# Editing a minibinder against a cold-shock domain protein

The target, a CSD (cold-shock domain) containing protein: MEGRSKGFVQSFNRLGGYGFVVPVGSREQVWFSAEDIEDESRTVSEGQQVSFVLVLGDGRFEAKELRL

The starting binder, 94 residues long: SRAELIRRLARMSRDELIRYVRERLRNIRNVRVEREGPYAVVYFRESRFYIRYTPEGARAIYISPRGIVSMVFQMREIAAELLLQYIERIERNQ

The predicted pose of the binder on its target:
Amino acid sequence: MEGRSKGFVQSFNRLGGYGFVVPVGSREQVWFSAEDIEDESRTVSEGQQVSFVLVLGDGRFEAKELRL
Amino acid sequence: SRAELIRRLARMSRDELIRYVRERLRNIRNVRVEREGPYAVVYFRESRFYIRYTPEGARAIYISPRGIVSMVFQMREIAAELLLQYIERIERNQ
């Protein structure tokens, strides 16, 4: 529960299997893989509020454990 | 516990963070921990991680050969968590 961020889906590329979220209070987008969406559909919609954990990636921050 | 450590890190001053990270990584080569302006900075090989706390939250900057990211957080604990992940990455890759 602690360490989770909230934000909104900025974009989701269904065919590419990735997207970006913008955490609340940030102007920066954070990359995520569709594989990290914790929903059976493995999809999200633009503008949808999600929660997630921020993880140190390779040259970027990434969002994981996305929950709708 | 990990959560207790993150909360402790989130309450440290810049100089306390520097002291903590220096001690934790004291036996690891290619690490420098420095004060740069308002930031604590951890250097490891070709990467570095900057962190500062503000009354409103925190900023972290991560620079590596693969890219540069800078982000502001409303909670210090989130930046502290990312710092801890960087430290753990250093420990795994020594």
């Amino acid at each position: 529960m602690e360490g989770r961020s909230k934000g909104f889906v900025q974009s989701f590329n269904r065919l590419g299997g990735y997207g970006f979220v913008v955490p609340v209070g940030s102007r920066e987008q954070v990359w995520f893989s569709a594989e990290d969406i914790e929903d059976e559909s493995r999809t999200v919609s633009e503008g949808q509020q999600v929660s997630f954990v921020l993880v140190l990636g390779d040259g970027r921050f990434e969002a994981k454990e996305l929950r709708l | 516990s990990r959560a207790e450590l993150i909360r402790r890190l989130a309450r440290m001053s810049r100089d306390e963070l520097i002291r903590y990270v220096r001690e934790r990584l004291r036996n690891i080569r290619n690490v420098r921990v420095e004060r740069e302006g308002p930031y604590a900075v951890v250097y490891f090989r070709e990467s570095r991680f900057y962190i500062r706390y503000t009354p409103e939250g925190a900023r972290a900057i991560y620079i590596s050969p693969r890219g540069i990211v800078s982000m502001v957080f409303q909670m210090r604990e989130i930046a502290a968590e990312l710092l801890l992940q960087y430290i753990e990455r250093i420990e795994r890759n020594q």

The site centres on a hydrophobic patch on the target's strands, made of L54, V55, L56 and F61, beside a loop running from G57 to R60. The starting binder covers the patch with strand residues Y62, V69, M71 and F73, and with L82 and Y86 of helix 3. Binder Q85 and R89 hydrogen-bond to the target's backbone, while binder R7 and R66 form salt bridges with target E2 and D58, respectively.

All structures and binding outcomes here are computed, not measured. Each trial edits the best design so far, called the reference.

## Trial 1: E81D

Is there any binding penalty from E81D?

Result: None; the prediction is a gain. Binder E81, in helix 3, has no steady contact with the target, while the shorter D81 keeps the charge and just grazes target G3. So faint a contact does not explain the gain. E81D is carried forward.

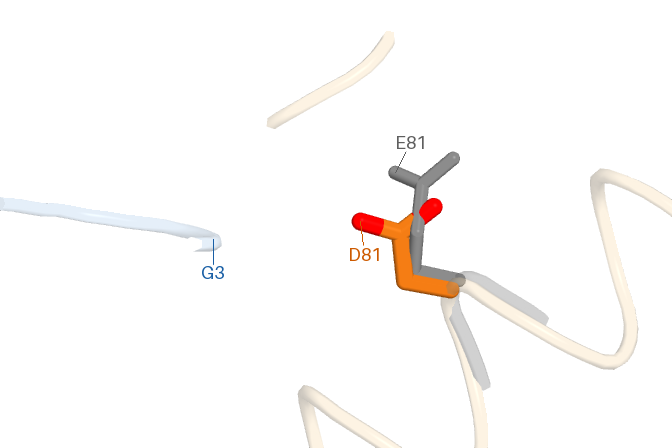
E81D near target G3, with the old side chain in gray, the new one in orange and the target in blue. Throughout, dashed lines are the polar contacts of just the one model drawn; some don't hold up in repeat predictions, and the text doesn't count them.

## Trial 2: Q74F/Y86N

True or false: the Q74F/Y86N variant and the reference bind about equally?

Result: False; the variant is predicted to bind far worse. In the reference, binder Q74 on strand 5 brushes target V24 and G25, and binder Y86 rests on target L56. The variant cannot be placed reliably, so its contacts are unknown. A small polar asparagine may cover leucine poorly, but either edit could be responsible. Neither is kept.

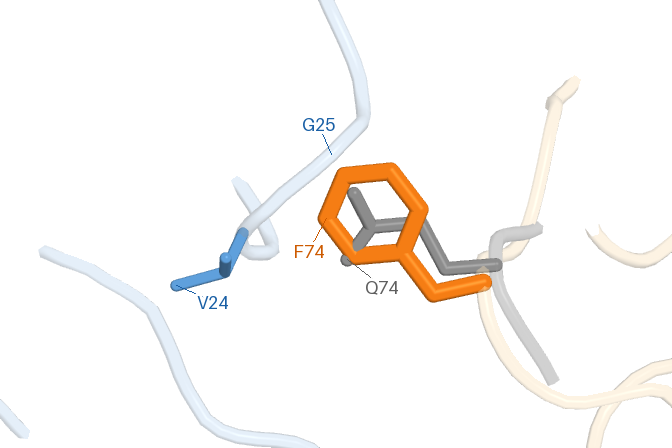
Q74F, with target V24 and G25.

## Trial 3: S64Y/R66H

What is S64Y/R66H likely to do to binding?

Result: It is predicted to diminish it greatly. Binder S64, on strand 4, lightly touches target D58 and G59, and the binder's loop residue R66 pairs with target D58. The variant has no dependable pose. Tyrosine may crowd the target's loop, and mostly neutral histidine is a poor substitute in a salt bridge, but these effects cannot be separated. The reference stands.

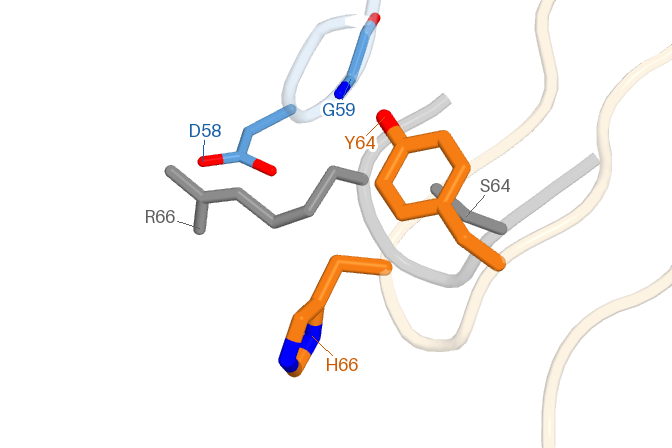
S64Y/R66H, with target D58 and G59.

## Trial 4: R66E/Q85W

Would the R66E/Q85W variant bind less well than the reference?

Result: Yes, far less well in the prediction. R66E puts a negative charge where the binder meets the acidic target D58. Q85W removes a helix 3 side chain that lies against target V55 and L56 and hydrogen-bonds to the backbone of L54 and L56. Repulsion and lost hydrogen bonds are both plausible causes, though there is no reliable pose to check them against. Both edits are dropped.

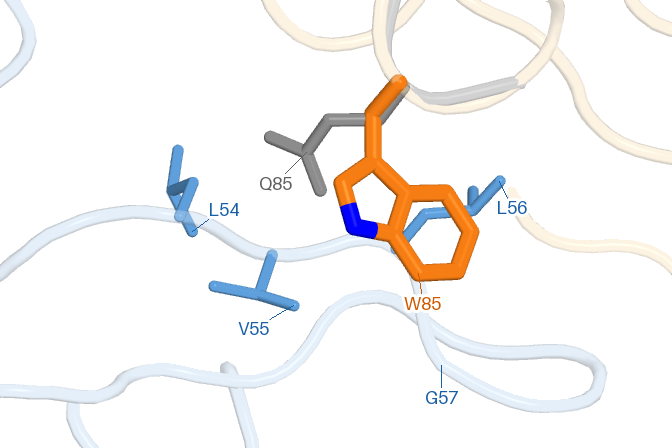
Q85W laid onto the reference's pose, with target L54, V55, L56 and G57.

## Trial 5: I68Q/Q74V

Does I68Q/Q74V carry a binding penalty?

Result: No, it brings a large predicted gain. Both strand 5 positions touch the target only lightly. Binder I68 grazes target G59, and Q68 also reaches target R60; position 74 moves from target V24 and G25 to P23 and L54.

The larger change is that the binder shifts on the target. Binder F49 and A60 now meet target F61, and binder R59 forms a salt bridge with target E28. Binder V69 leaves target R60, and binder R66 loses its packing and salt bridge with target D58, so that pairing appears dispensable in this pose. The gain probably comes from the new seating, with neither edit separately creditable. Both join the reference.

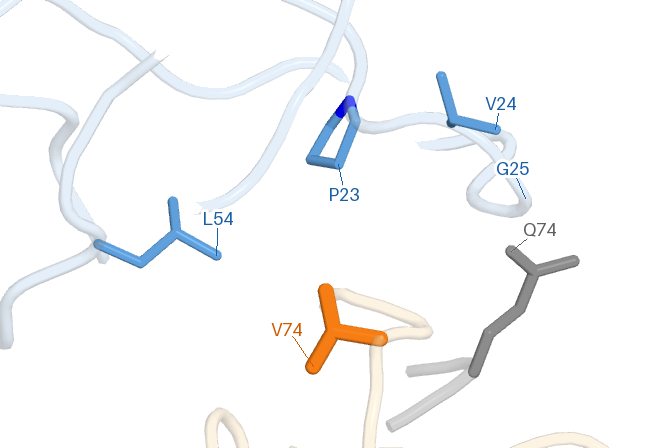
Q74V, with target P23, V24, G25 and L54.

## Trial 6: F73E

Claim: the F73E variant and the reference bind about equally. True or false?

Result: True, as modelled. Either residue at this strand 5 position lies against target S26 and makes a backbone hydrogen bond to it, which needs no aromatic ring. Binder E73 adds a salt bridge to target R27 and a hydrogen bond to its backbone. However, binder R59 loses target E28 and sits near the like-charged R27, so gains and losses may cancel. F73 stays.

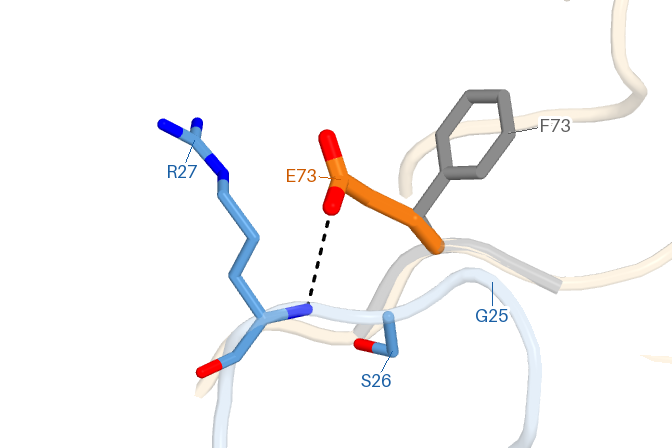
F73E, with target G25, S26 and R27.

## Trial 7: Y62F/M71Q

How is Y62F/M71Q likely to affect binding?

Result: It is predicted to enhance it. Binder position 62, on strand 4, loses its hydroxyl and still contacts target L56, G59, R60 and F61. On strand 5, binder Q71 lies against target E28 as M71 does. A polar amide may suit that acidic neighbour better, but the unchanged contacts do not show which edit helps. Both are carried forward.

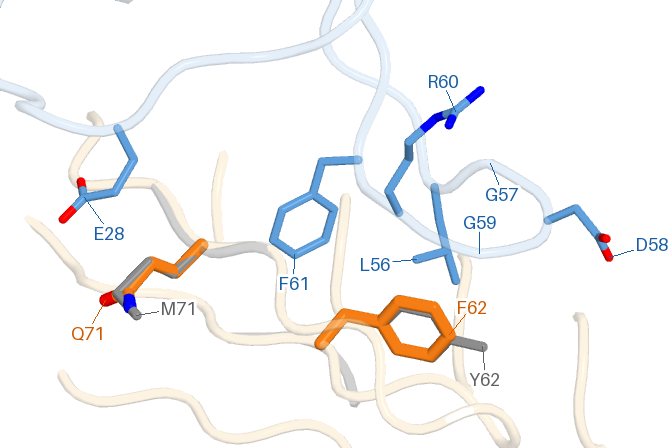
Y62F/M71Q, with target E28 and L56 through F61.

## Trial 8: S70W

Would the S70W variant bind less well than the reference?

Result: Yes, its predicted binding is weaker. Binder S70, on strand 5, fits against target R60 and F61 and hydrogen-bonds to the F61 backbone. Tryptophan keeps the R60 contact but gives up F61, bonding to the backbone of target G59 instead. The small serine seems better suited to a close approach to F61, and it stays.

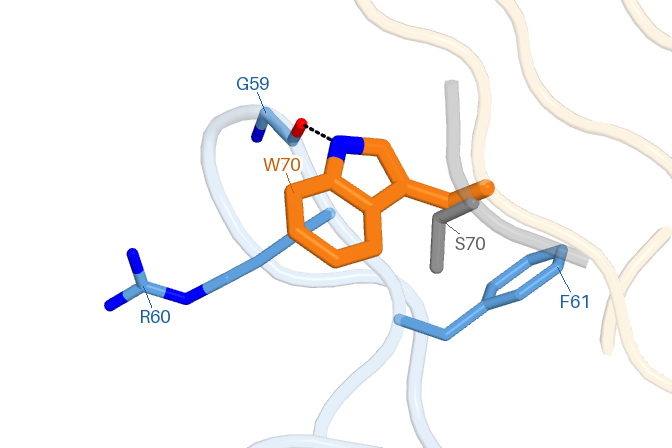
S70W, with target G59, R60 and F61.

## Trial 9: F49Y/Q68M

Is there any binding penalty from F49Y/Q68M?

Result: None is predicted, and no bonus either. On binder strand 3, Y49 meets target F61 as F49 does, suggesting room for a hydroxyl. Binder M68 settles against target R60, whereas Q68 only brushes target G59. Meanwhile binder F62 loses its own contact with R60, which may offset the addition. Neither edit is kept.

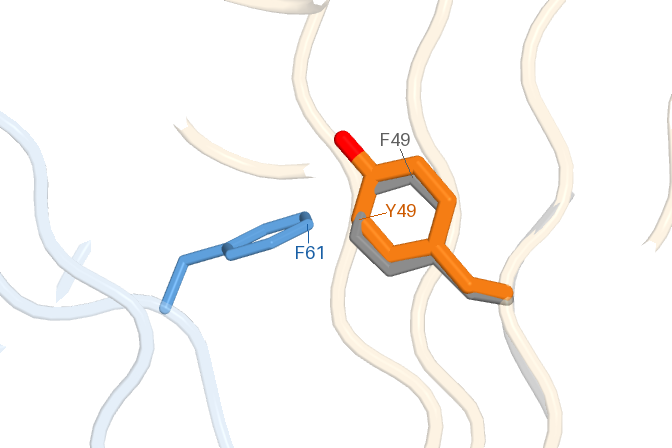
F49Y, with target F61.

## Trial 10: P55R/F62Y

True or false: the P55R/F62Y variant binds about as well as the reference?

Result: True, according to the prediction. Binder position 55 is in a loop and makes no lasting target contact as proline or arginine. Binder Y62 keeps a ring against target L56, G59 and F61, and the lost contact with target R60 has no evident cost. The reference is unchanged.

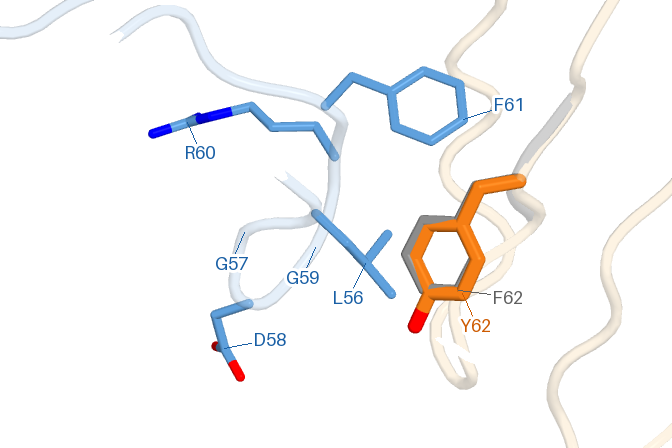
F62Y, with target L56 through F61.

## Trial 11: A60M/F62L

What is A60M/F62L likely to do to binding?

Result: It is expected to weaken it sharply. On binder strand 4, M60 touches target F61 as A60 does, but L62 no longer reaches target L56. Elsewhere, binder R7 loses its salt bridge with target E2, and binder S70 and Q85 lose their packing against target F61 and V55, respectively. Extra bulk at 60, the missing ring at 62, or both may unsettle the fit. The edits are dropped.

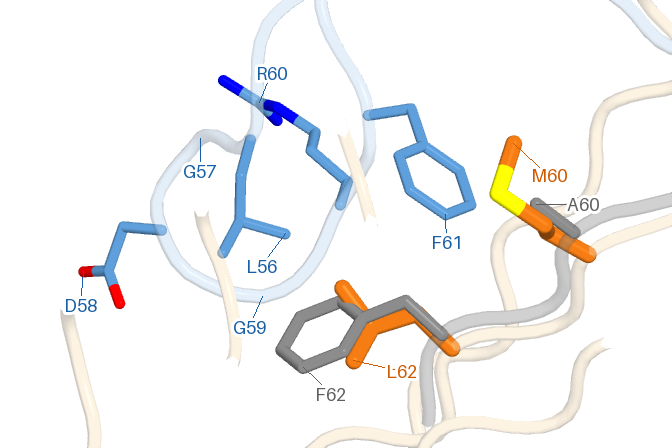
A60M/F62L, with target L56 through F61.

## Trial 12: Q71W

Would the Q71W variant bind less well than the reference?

Result: Yes, by a wide predicted margin. Binder W71 still lies against target E28, but the salt bridges from binder R59 to E28 and from binder R7 to target E2 disappear. The rigid, bulky indole probably disturbs a region that accommodates flexible methionine or glutamine. Q71 stays.

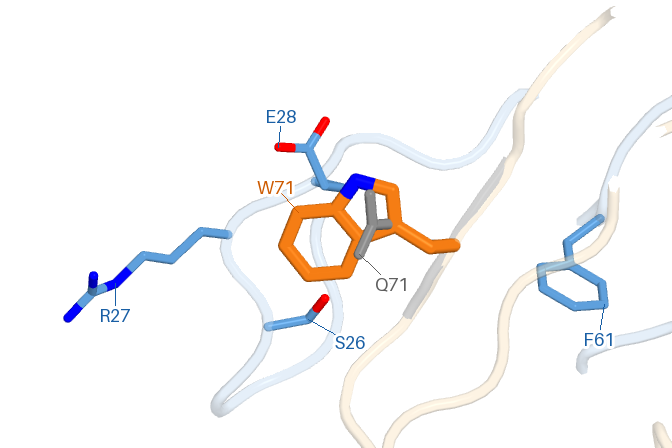
Q71W, with target S26, R27, E28 and F61.

## Trial 13: L83F/Y86F

Does L83F/Y86F cost any binding?

Result: No cost is predicted, nor any gain. In binder helix 3, position 83 makes no steady target contact with either side chain. Binder F86 covers target L56 as Y86 does, which suggests that the hydroxyl contributes little. The reference stands.

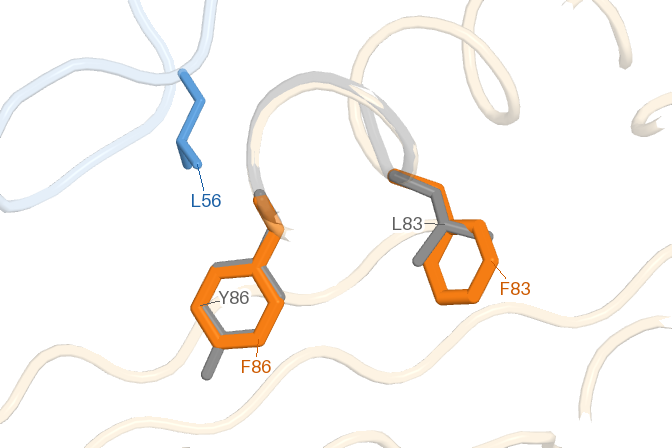
L83F/Y86F, with target L56.

## Trial 14: F62S/Y86V

Claim: the F62S/Y86V variant and the reference bind about equally. True or false?

Result: False; modelled binding is far worse. Binder S62 retains target F61 but loses L56, G59 and R60. Binder V86 still touches target L56, and binder V72 gains target L54. Shrinking both rings probably leaves the hydrophobic patch poorly covered, although the share due to each edit is unknown. Neither is kept.

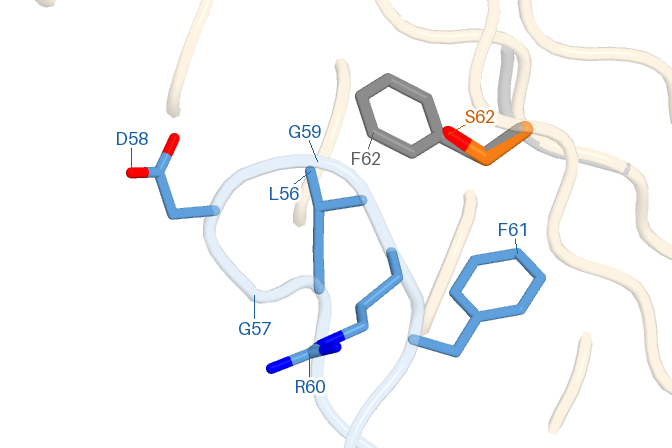
F62S, with target L56 through F61.

## Trial 15: N30G/F62Y

What effect is N30G/F62Y likely to have on binding?

Result: Essentially none is predicted. Binder loop position 30 has no stable contact with the target before or after. Binder Y62 again gives up target R60 while holding L56, G59 and F61. The reference remains as it is.

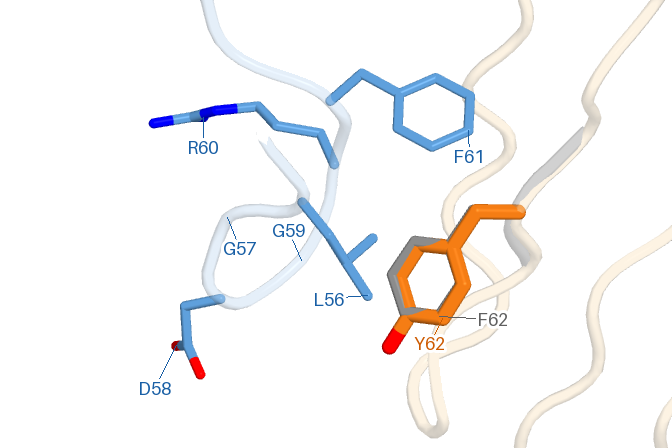
F62Y beside target residues L56 to F61.

## Trial 16: F62Y

Would the variant with F62Y alone bind less well than the reference?

Result: No, it is predicted to bind about as well. Binder Y62 covers target L56, G59 and F61 without R60, so either ring serves. Because this edit undoes half of trial 7 at no clear cost, M71Q is the likelier source of that gain. F62 stays.

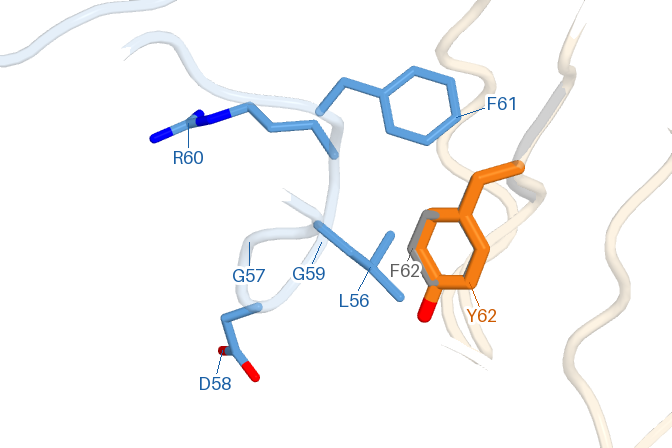
F62Y and the target segment from L56 to F61.

## Trial 17: L82W/Y86L

Is there any binding penalty from L82W/Y86L?

Result: Yes, a heavy one is predicted. In the reference's helix 3, L82 nestles against target L54, V55 and F61, and binder Y86 covers target L56. The variant yields no trustworthy pose. Tryptophan may be too large for that space, and leucine may replace the ring at 86 poorly, but neither edit is tested alone. Both are dropped.

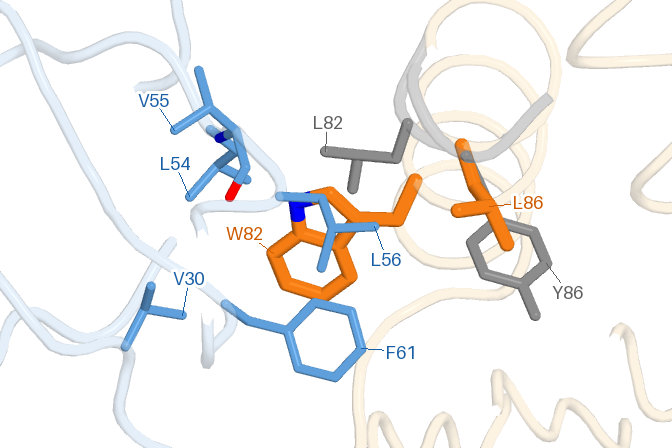
L82W/Y86L, with target V30, L54, V55, L56 and F61.

## The final design and what the target wants

The best design is the reference set in trial 7. It carries Y62F/I68Q/M71Q/Q74V/E81D and is predicted to bind far better than the start, with a confidently modelled interface.

Its sequence: SRAELIRRLARMSRDELIRYVRERLRNIRNVRVEREGPYAVVYFRESRFYIRYTPEGARAIFISPRGQVSQVFVMREIAADLLLQYIERIERNQ

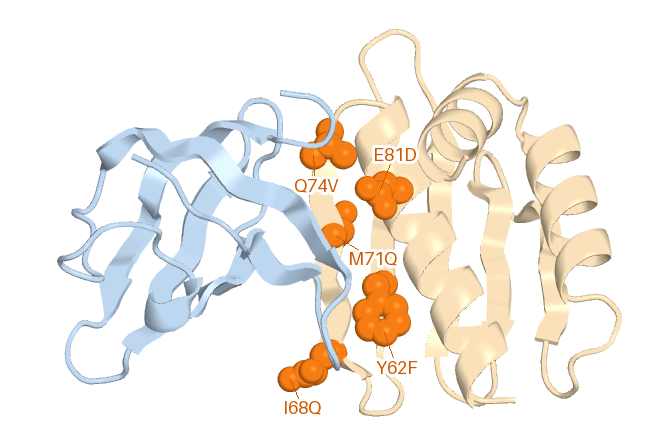
The final complex, with the target in pale blue, the binder in pale orange and side chains that differ from the start as orange spheres.

The predictions favor close hydrophobic cover of the target's patch. Binder F49, A60, F62, V72 and L82 surround target F61, binder I78 and L82 meet target L54, and binder F62 and Y86 cover target L56. Phenylalanine and tyrosine both serve at binder positions 49, 62 and 86.

Around this core, they favor polar side chains that match the target's backbone and charges. A small serine at binder position 70 bonds to the backbone of target F61, and binder Q85 and R89 bond to the backbone along target L56 to D58. Glutamine appears to suit binder position 71, beside target E28, and binder R7 and R59 pair with target E2 and E28. Binder position 73 holds target S26 through its backbone and accepts glutamate as well as phenylalanine. Binder Q68 and V74, as a pair, and D81 are favored despite little direct contact.

The predictions argue against tryptophan at binder positions 70 and 71. With less certainty, since the evidence comes from paired edits, they also discourage removing the rings at 62 and 86 or adding bulk at 60, 64, 74, 82 and 85.